Designing a minibinder against a halobacterial ester cyclase

The target is an ester cyclase from Halobacteria.

Target sequence: MASASAPTPTGNERIARRSPEEVASEGNVGLIDEICAEDVLDHSPLGEVRGRDELKAQISGLKESFSDFSATVEDAITEGDTVAMRVTLRGTHDGAFMGIEPTGKPIEVGNMVFTRIEDGVIAERWVQPDMLGMLTQLGAVEPPTA

Starting binder sequence: DEELRILEKYLGKGSSKLLEVILEYFDEFLKIFREKFGSSDSPEAAAYSAFLNSQKEFYEYYLKEAKKKE

In silico complex, binder last:
């Protein structure tokens, strides 16, 4: 049954995976010019990022905030033009992060990502990182009570 | 600078404001998932759906608990 997931469009999943694996993890931010539409749109709980330059700045900021920032794709599914990925984000908080002074603490949180591919490039993304978990790990909010 | 104002707004009010923002976005996120994957018969799509719904239930629970403390 696991192998019954007939070949997804390999191009779409491969393109979608390049963002977390090559841009975020390996730091190849310039790759955004190649793999993303000029007007790429990225949705998150705190708002939207539009265009290649804003997206590059967002990723570069994360890598400045967290030493060895990485995004590991745990699995992916594809339907038509859209790829959903379950991603684990990791890093060490050794730079300023959204006004929070470095804590030296590690993060390890989930991130769900939907990526819409159009004309062979990333046109639109929706990300849902575990922001409460991240801020709890950094000590910026109280942990949820059991 | 605008990001700092957003964080100060939510962190200074405890976690319930942050959870409200997360949950409002989560509804749109789930809507996108249903539009794109809702017709899929794959067990993997069903597993994603179950995971996302479980995550939402956890955030809803924590929002209720956070409001009790406020």
């Amino acid at each position: 049954m696991a192998s019954a997931s007939a070949p997804t469009p390999t191009g779409n999943e491969r393109i979608a995976r390049r963002s977390p694996e090559e841009v975020a993890s390996e730091g190849n931010v310039g790759l955004i010019d190649e793999i993303c539409a000029e007007d790429v749109l990225d949705h998150s709980p705190l708002g939207e990022v539009r265009g290649r330059d804003e997206l590059k700045a967002q990723i570069s900021g994360l890598k400045e905030s967290f030493s060895d920032f990485s995004a590991t794709v745990e699995d992916a599914i594809t339907e038509g033009d859209t790829v959903a990925m379950r991603v684990t984000l990791r890093g060490t908080h050794d730079g300023a992060f959204m006004g929070i002074e470095p804590t030296g603490k590690p993060i390890e949180v989930g991130n769900m990502v939907f990526t819409r591919i159009e004309d062979g490039v990333i046109a639109e993304r929706w990300v849902q990182p575990d922001m409460l978990g991240m801020l709890t790990q950094l000590g910026a909010v109280e942990p949820p009570t059991a | 600078d605008e990001e700092l104002r957003i964080l100060e707004k939510y962190l200074g009010k405890g976690s319930s404001k942050l959870l409200e923002v997360i949950l409002e976005y989560f509804d749109e996120f789930l809507k996108i998932f249903r539009e794109k994957f809702g017709s899929s018969d794959s067990p993997e799509a069903a597993a994603y759906s179950a995971f996302l719904n479980s995550q939402k239930e956890f955030y809803e629970y924590y929002l209720k608990e956070a409001k009790k403390k406020e």

All structures and changes in binding described here are computational predictions, and none has been measured.

The first trial makes the binder mutations L4K, I32L and L52W. Predicted binding is much weaker than for the starting design. Lysine at position 4 loses the leucine's contact with target G99, while L32 still meets target F114 and W126, and W52 still meets target M112. The binder shifts, possibly to accommodate the bulky tryptophan. The starting design remains the running best.

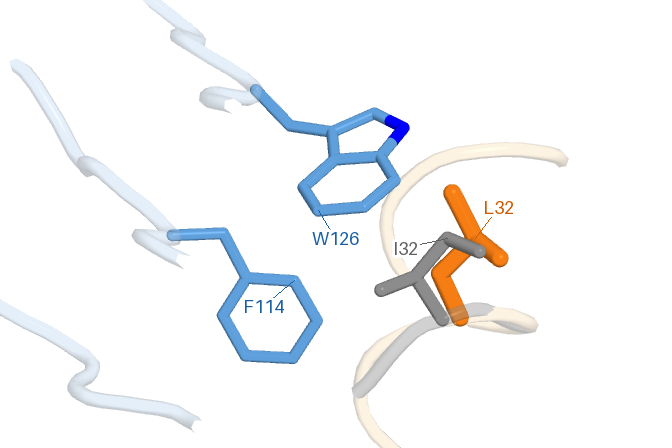
I32L beside target F114 and W126, with the old side chain in gray, the new in orange and target residues in blue. Each close-up shows one of several predicted models, with close polar atoms joined by dashes; the text counts only contacts that most of the models share.

With F29L, F33Y and F51V, predicted binding is far weaker. Binder F29, in helix 2, lies across target strand residues M112, F114, W126, V127 and Q128. The smaller leucine no longer reaches M112 or V127, and the binder moves. Positions 33 and 51 keep their partners, which suggests that losing the broad ring at 29 contributes.

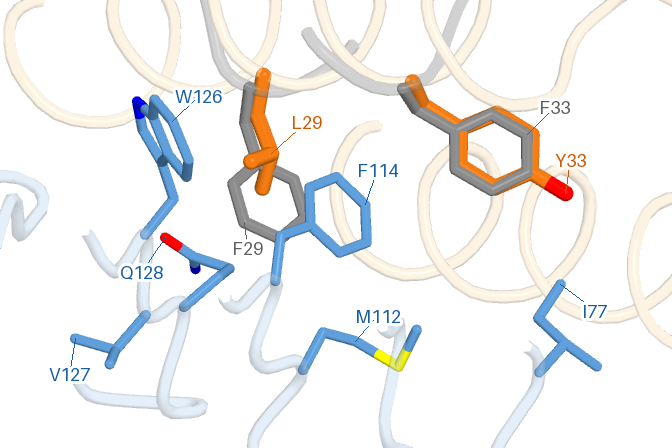
F29L and F33Y with target I77, M112, F114 and W126 to Q128.

The next trial combines F29L with S40Y, A45L and Q55M, and predicted binding is again much weaker. Besides shrinking F29, it enlarges small side chains near target E79 and I77. The binder cannot be placed reliably, so its new contacts are unknown.

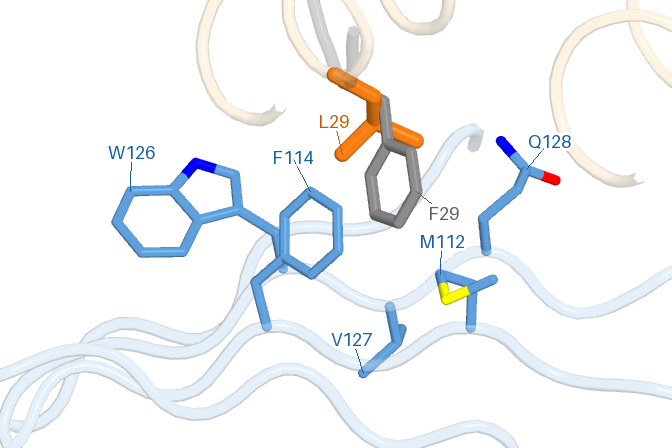
F29L with target M112, F114 and W126 to Q128.

K36E, E44I, L52Y and Q55M make predicted binding far weaker. In the running best, K36 forms a salt bridge with target D81. Glutamate would bring a negative charge toward that acid and nearby E79. Repulsion is plausible, but there is no dependable model of this complex to check.

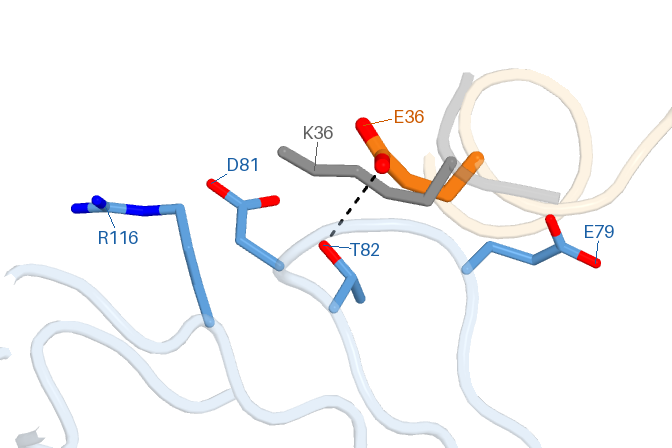
K36E with target E79, D81, T82 and R116.

Y25A, I32L and S40K give much weaker predicted binding. Binder Y25 hydrogen-bonds to the backbone of target H43 and V127 and rests against their neighbors, whereas alanine touches only P45. The binder shifts, and although K40 gains a salt bridge with target E79, this apparently cannot make up for the missing tyrosine.

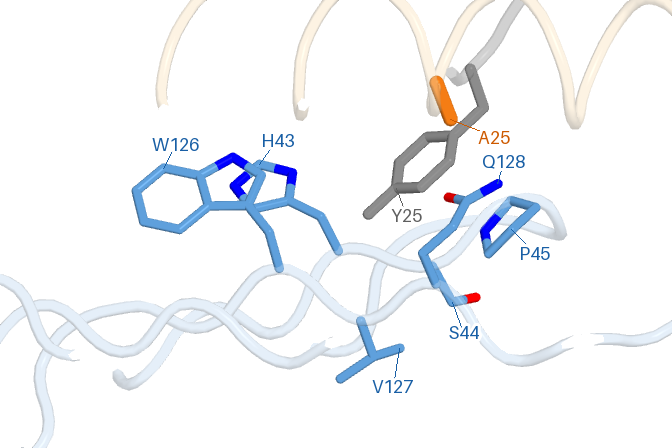
Y25A with target H43 to P45 and W126 to Q128.

After E3I, F26M, F37R and Y61L, predicted binding is far weaker. Binder F37 covers a patch of target strands that includes I77, V83 and A84, where a charged arginine would probably be costly to bury. No trustworthy placement emerges to separate this effect from the others.

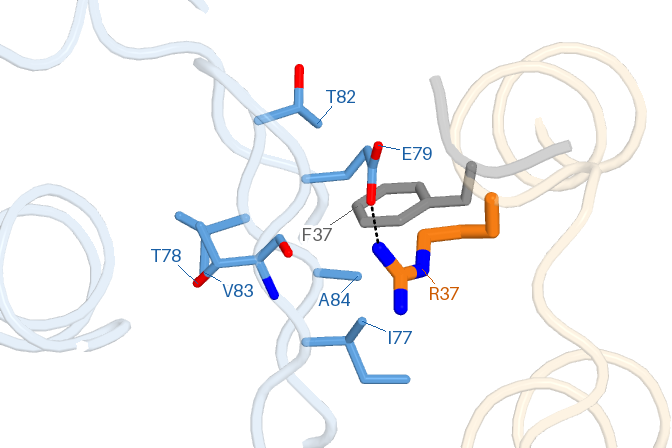
F37R with target I77 to E79 and T82 to A84.

The combination L11E, F29R and F37L also leaves predicted binding much weaker. It puts charges where binder L11 touched target V141 and where F29 met target F114 and W126, and it removes the ring at 37. Lost hydrophobic packing is a likely cause, though the modelled arrangement is too uncertain to show it.

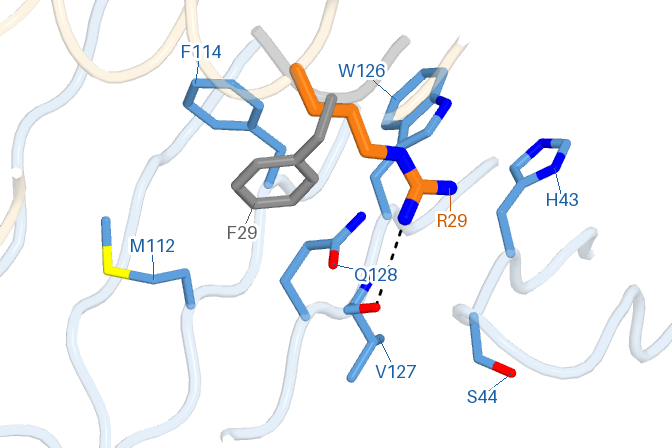
F29R with target residues including M112, F114 and W126.

For L18N, F33I, L52F and Y62P, predicted binding is far weaker. Binder F33 and L52 originally contact target F114 and M112, and Y62 lies against target L132 and P144. Proline lacks a backbone amide hydrogen and may disrupt helix 3, but without a reliable structure this remains a guess.

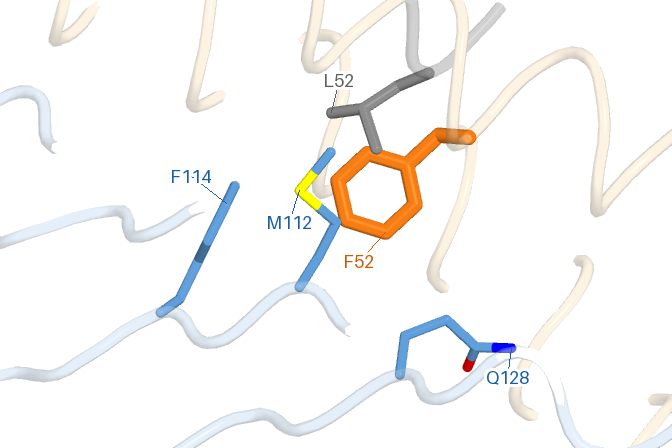
L52F with target M112, F114 and Q128.

E3R, F51V and K69R make predicted binding stronger. Where E3 touched target M98, R3 hydrogen-bonds to the backbone of target S44 and lies along P45, L46 and G47. Binder L4 also gains a backbone hydrogen bond with target L46. V51 retains contact with target M112, while R69 loses the lysine's hydrogen bond to target T145. The closer fit of helix 1 to the target loop is the likeliest benefit, although no mutation is tested alone. All three carry forward in the new running best.

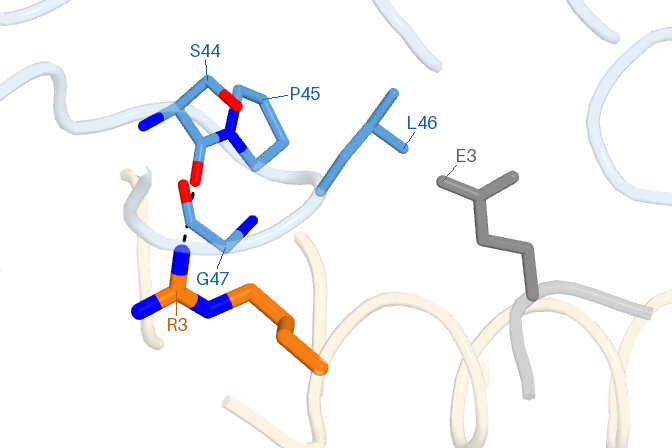
E3R with target S44 to G47, the old binder superimposed on the new pose.

Adding D1E, L7A, S40E and Y48F to this design gives weaker predicted binding. F48 preserves the packing around target I77 and A84 but loses the tyrosine's hydrogen bonds to D75, A76 and R86. Meanwhile E1, A7 and E40 only graze the target, and binder R3 loses its bond to target S44. With losses so widespread, the missing hydroxyl need not be the cause.

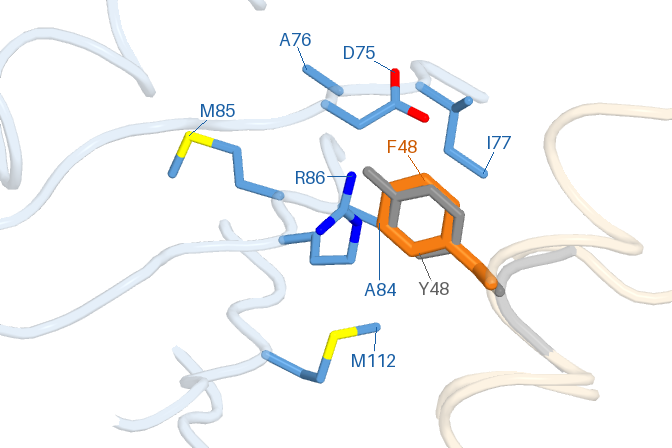
Y48F with target D75 to I77, A84 to R86 and M112.

With Y25M, F37L and R69H, predicted binding becomes much weaker. M25 touches target P45 and M131 but lacks the tyrosine's bonds to the target backbone. L37 reaches target F114 while giving up I77, T78, T82 and A84. Since R69 had little contact to lose, the result suggests that hydrophobicity alone does not replace these aromatic side chains.

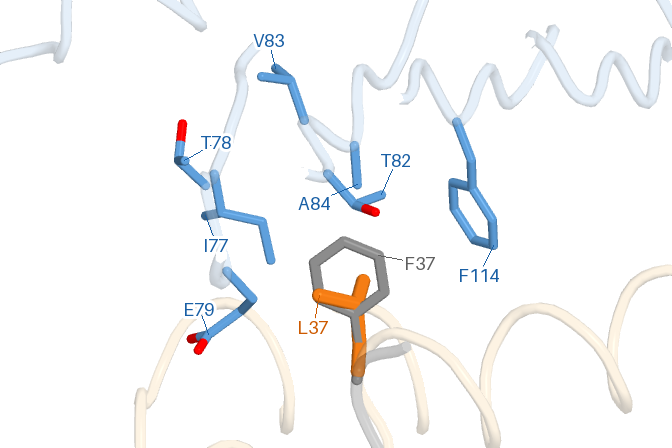
F37L with target I77 to E79, T82 to A84 and F114.

D1Y, L11K and I32L weaken predicted binding. Binder L11 sits against target I100, L135 and A140, a nonpolar patch that lysine fails to engage, probably because its charge favors water. Y1 loses the aspartate's hydrogen bond to the backbone of target E48, while L32 keeps the same partners as isoleucine.

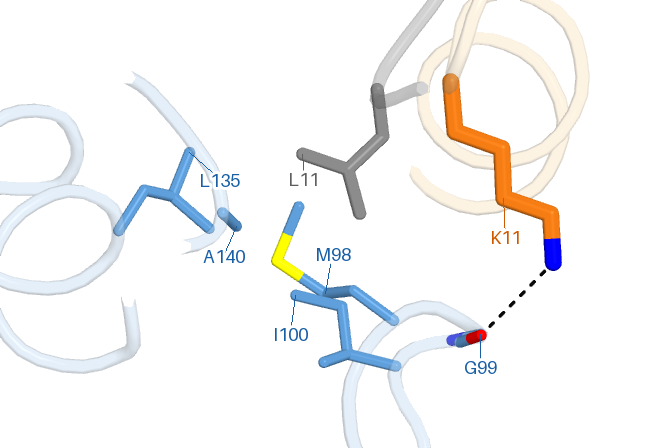
L11K with target M98 to I100, L135 and A140.

The next trial introduces E8L, V51W and Q55Y, and predicted binding is weaker. L8 and W51 still touch target M98 and M112, respectively, and Y55 adds packing against target D130. These local contacts do not explain the decline, though binder R3 loses its hold on target S44, P45 and G47.

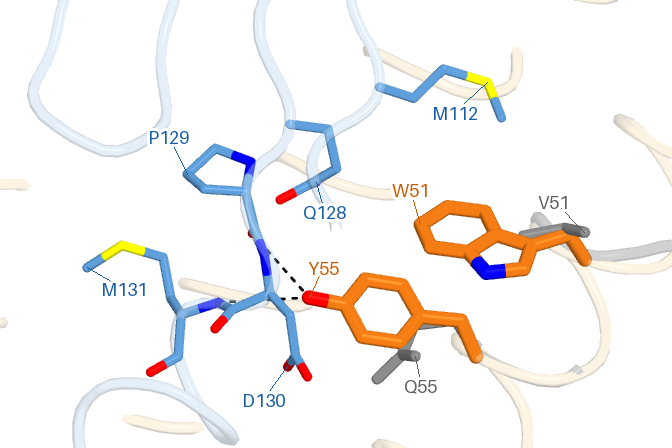
Q55Y and V51W with target M112 and Q128 to M131.

D1E, R3Y, E8Q and K36L together yield weaker predicted binding. L36 removes a positive charge near target R116 and reaches F114 and W126, and Q8 gains a hydrogen bond to the backbone of target M98. However, Y3 keeps only target P45 among the arginine's partners, and binder positions 1 and 4 lose their hydrogen bonds. Losses along this target loop seem to outweigh the gains.

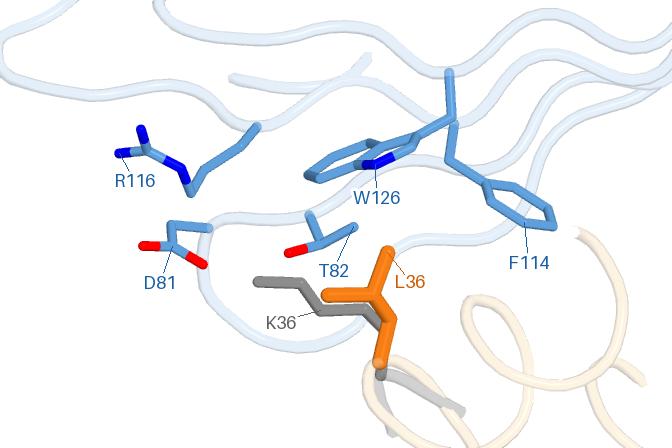
K36L with target D81, T82, F114, R116 and W126.

When F29Y, F58W and Y62Q are made, predicted binding is far weaker. Y29 gains a hydrogen bond to the backbone of target M112 but loses V127. In helix 3, W58 loses target L132, and Q62 trades target E142 and P143 for T145. New polar contacts apparently do not compensate for the altered aromatic packing.

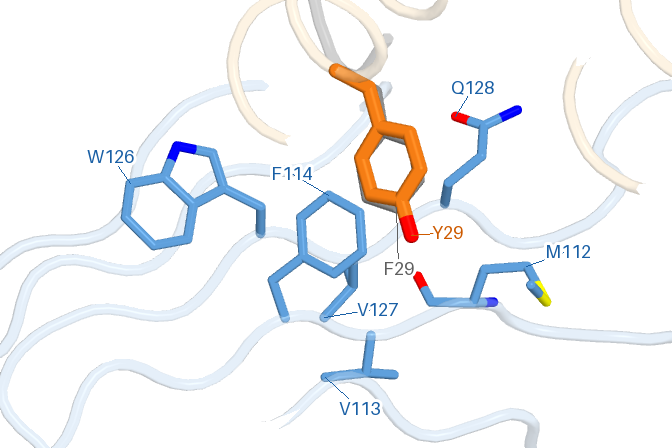
F29Y with target M112 to F114 and W126 to Q128.

E8A, L11M, L18I and F33M produce much weaker predicted binding. M11 leaves the patch around target I100 and L135 for M98, which A8 no longer contacts. I18 picks up target L46, and M33 stays on target F114. Binder R3 also loses loop contacts, so even conservative hydrophobic swaps may help unsettle this region.

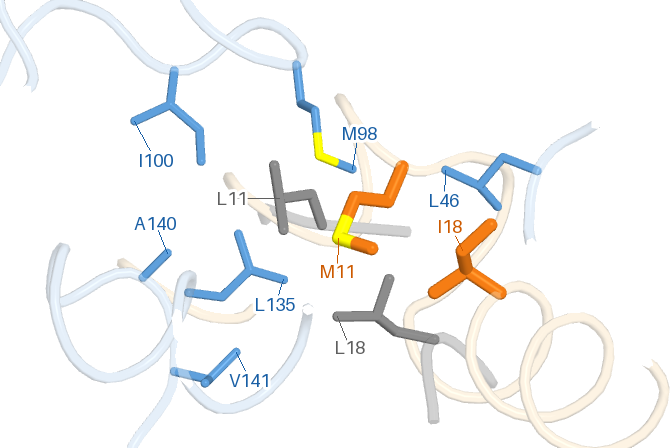
L11M and L18I with target L46, M98, I100, L135, A140 and V141.

With F26I, Y48H and R69L, predicted binding is far weaker. I26 still touches target Q128. H48 keeps a hydrogen bond to the target D75 side chain but loses the backbone bonds and the packing on D75, perhaps because its smaller, more polar ring fits less well. L69 makes no lasting contact, and binder L4 separates from target L46, so the cause may be shared.

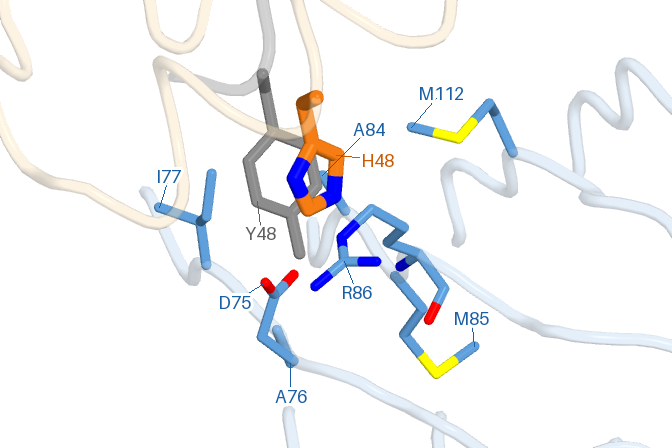
Y48H with target D75 to I77, A84 to R86 and M112.

D1S, E8M, S42K and Y48M give stronger predicted binding. Binder S42 had no stable partner, but K42 lies against target I77, hydrogen-bonds to the T78 backbone and forms a salt bridge with E79. M48 packs against target D75, I77, A84, M85 and M112, so the tyrosine's hydrogen bonds are dispensable in this combination. M8 offers target M98 a nonpolar neighbor, and S1 bonds to the backbone of target L46. The lysine is a plausible contributor, but its effect is not isolated. All four mutations are kept.

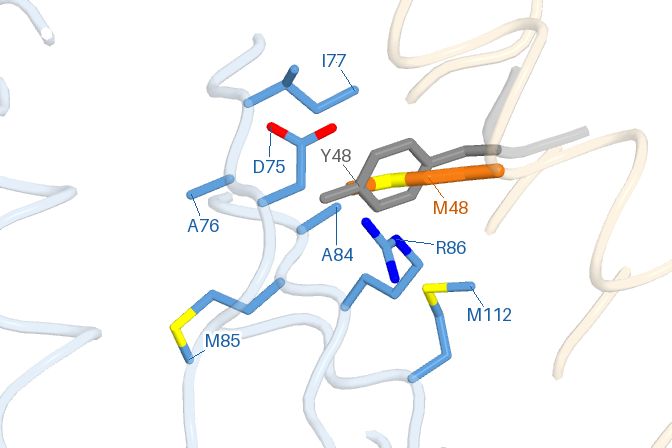
Y48M with target D75 to I77, A84 to R86 and M112.

The best design overall carries D1S, E3R, E8M, S42K, Y48M, F51V and K69R. Its predicted binding is stronger than that of the starting design, and its interface is modelled with confidence.

Final binder sequence: SERLRILMKYLGKGSSKLLEVILEYFDEFLKIFREKFGSSDKPEAAAMSAVLNSQKEFYEYYLKEAKKRE

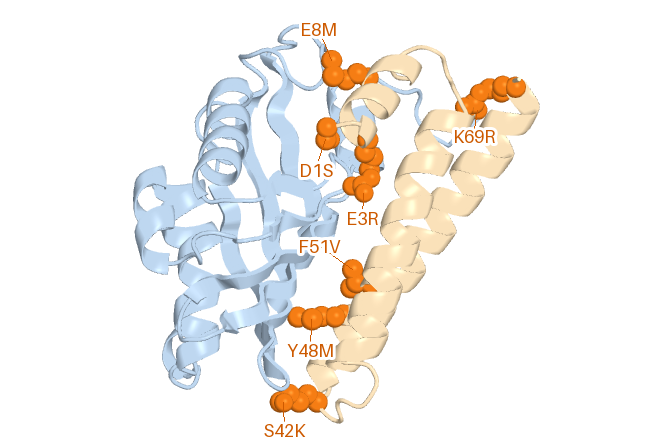
The final complex, with the target in pale blue, the binder in pale orange and side chains that differ from the start as orange spheres.

The predictions favor a binder with an aromatic face on helix 2: Y25 bonding to the backbone of target H43 and V127, F29 covering target M112, F114 and W126, and F37 resting on target I77 and A84. Around this core they favor leucine at 11 for the target's I100 and L135 patch, and F58 and Y62 against target L132 and P144. Methionine at 48 and valine at 51 can supply nonpolar packing without a ring.

At the edges, the favored design uses long, positively charged side chains, with R3 along the target's S44 to G47 loop and K42 beside target E79. Because mutations come in groups, these preferences are inferences. The predictions argue against shrinking or charging the core aromatics, placing a charge at 11, an acid at 36 or a proline at 62, and making changes that draw helix 1 away from its target loop.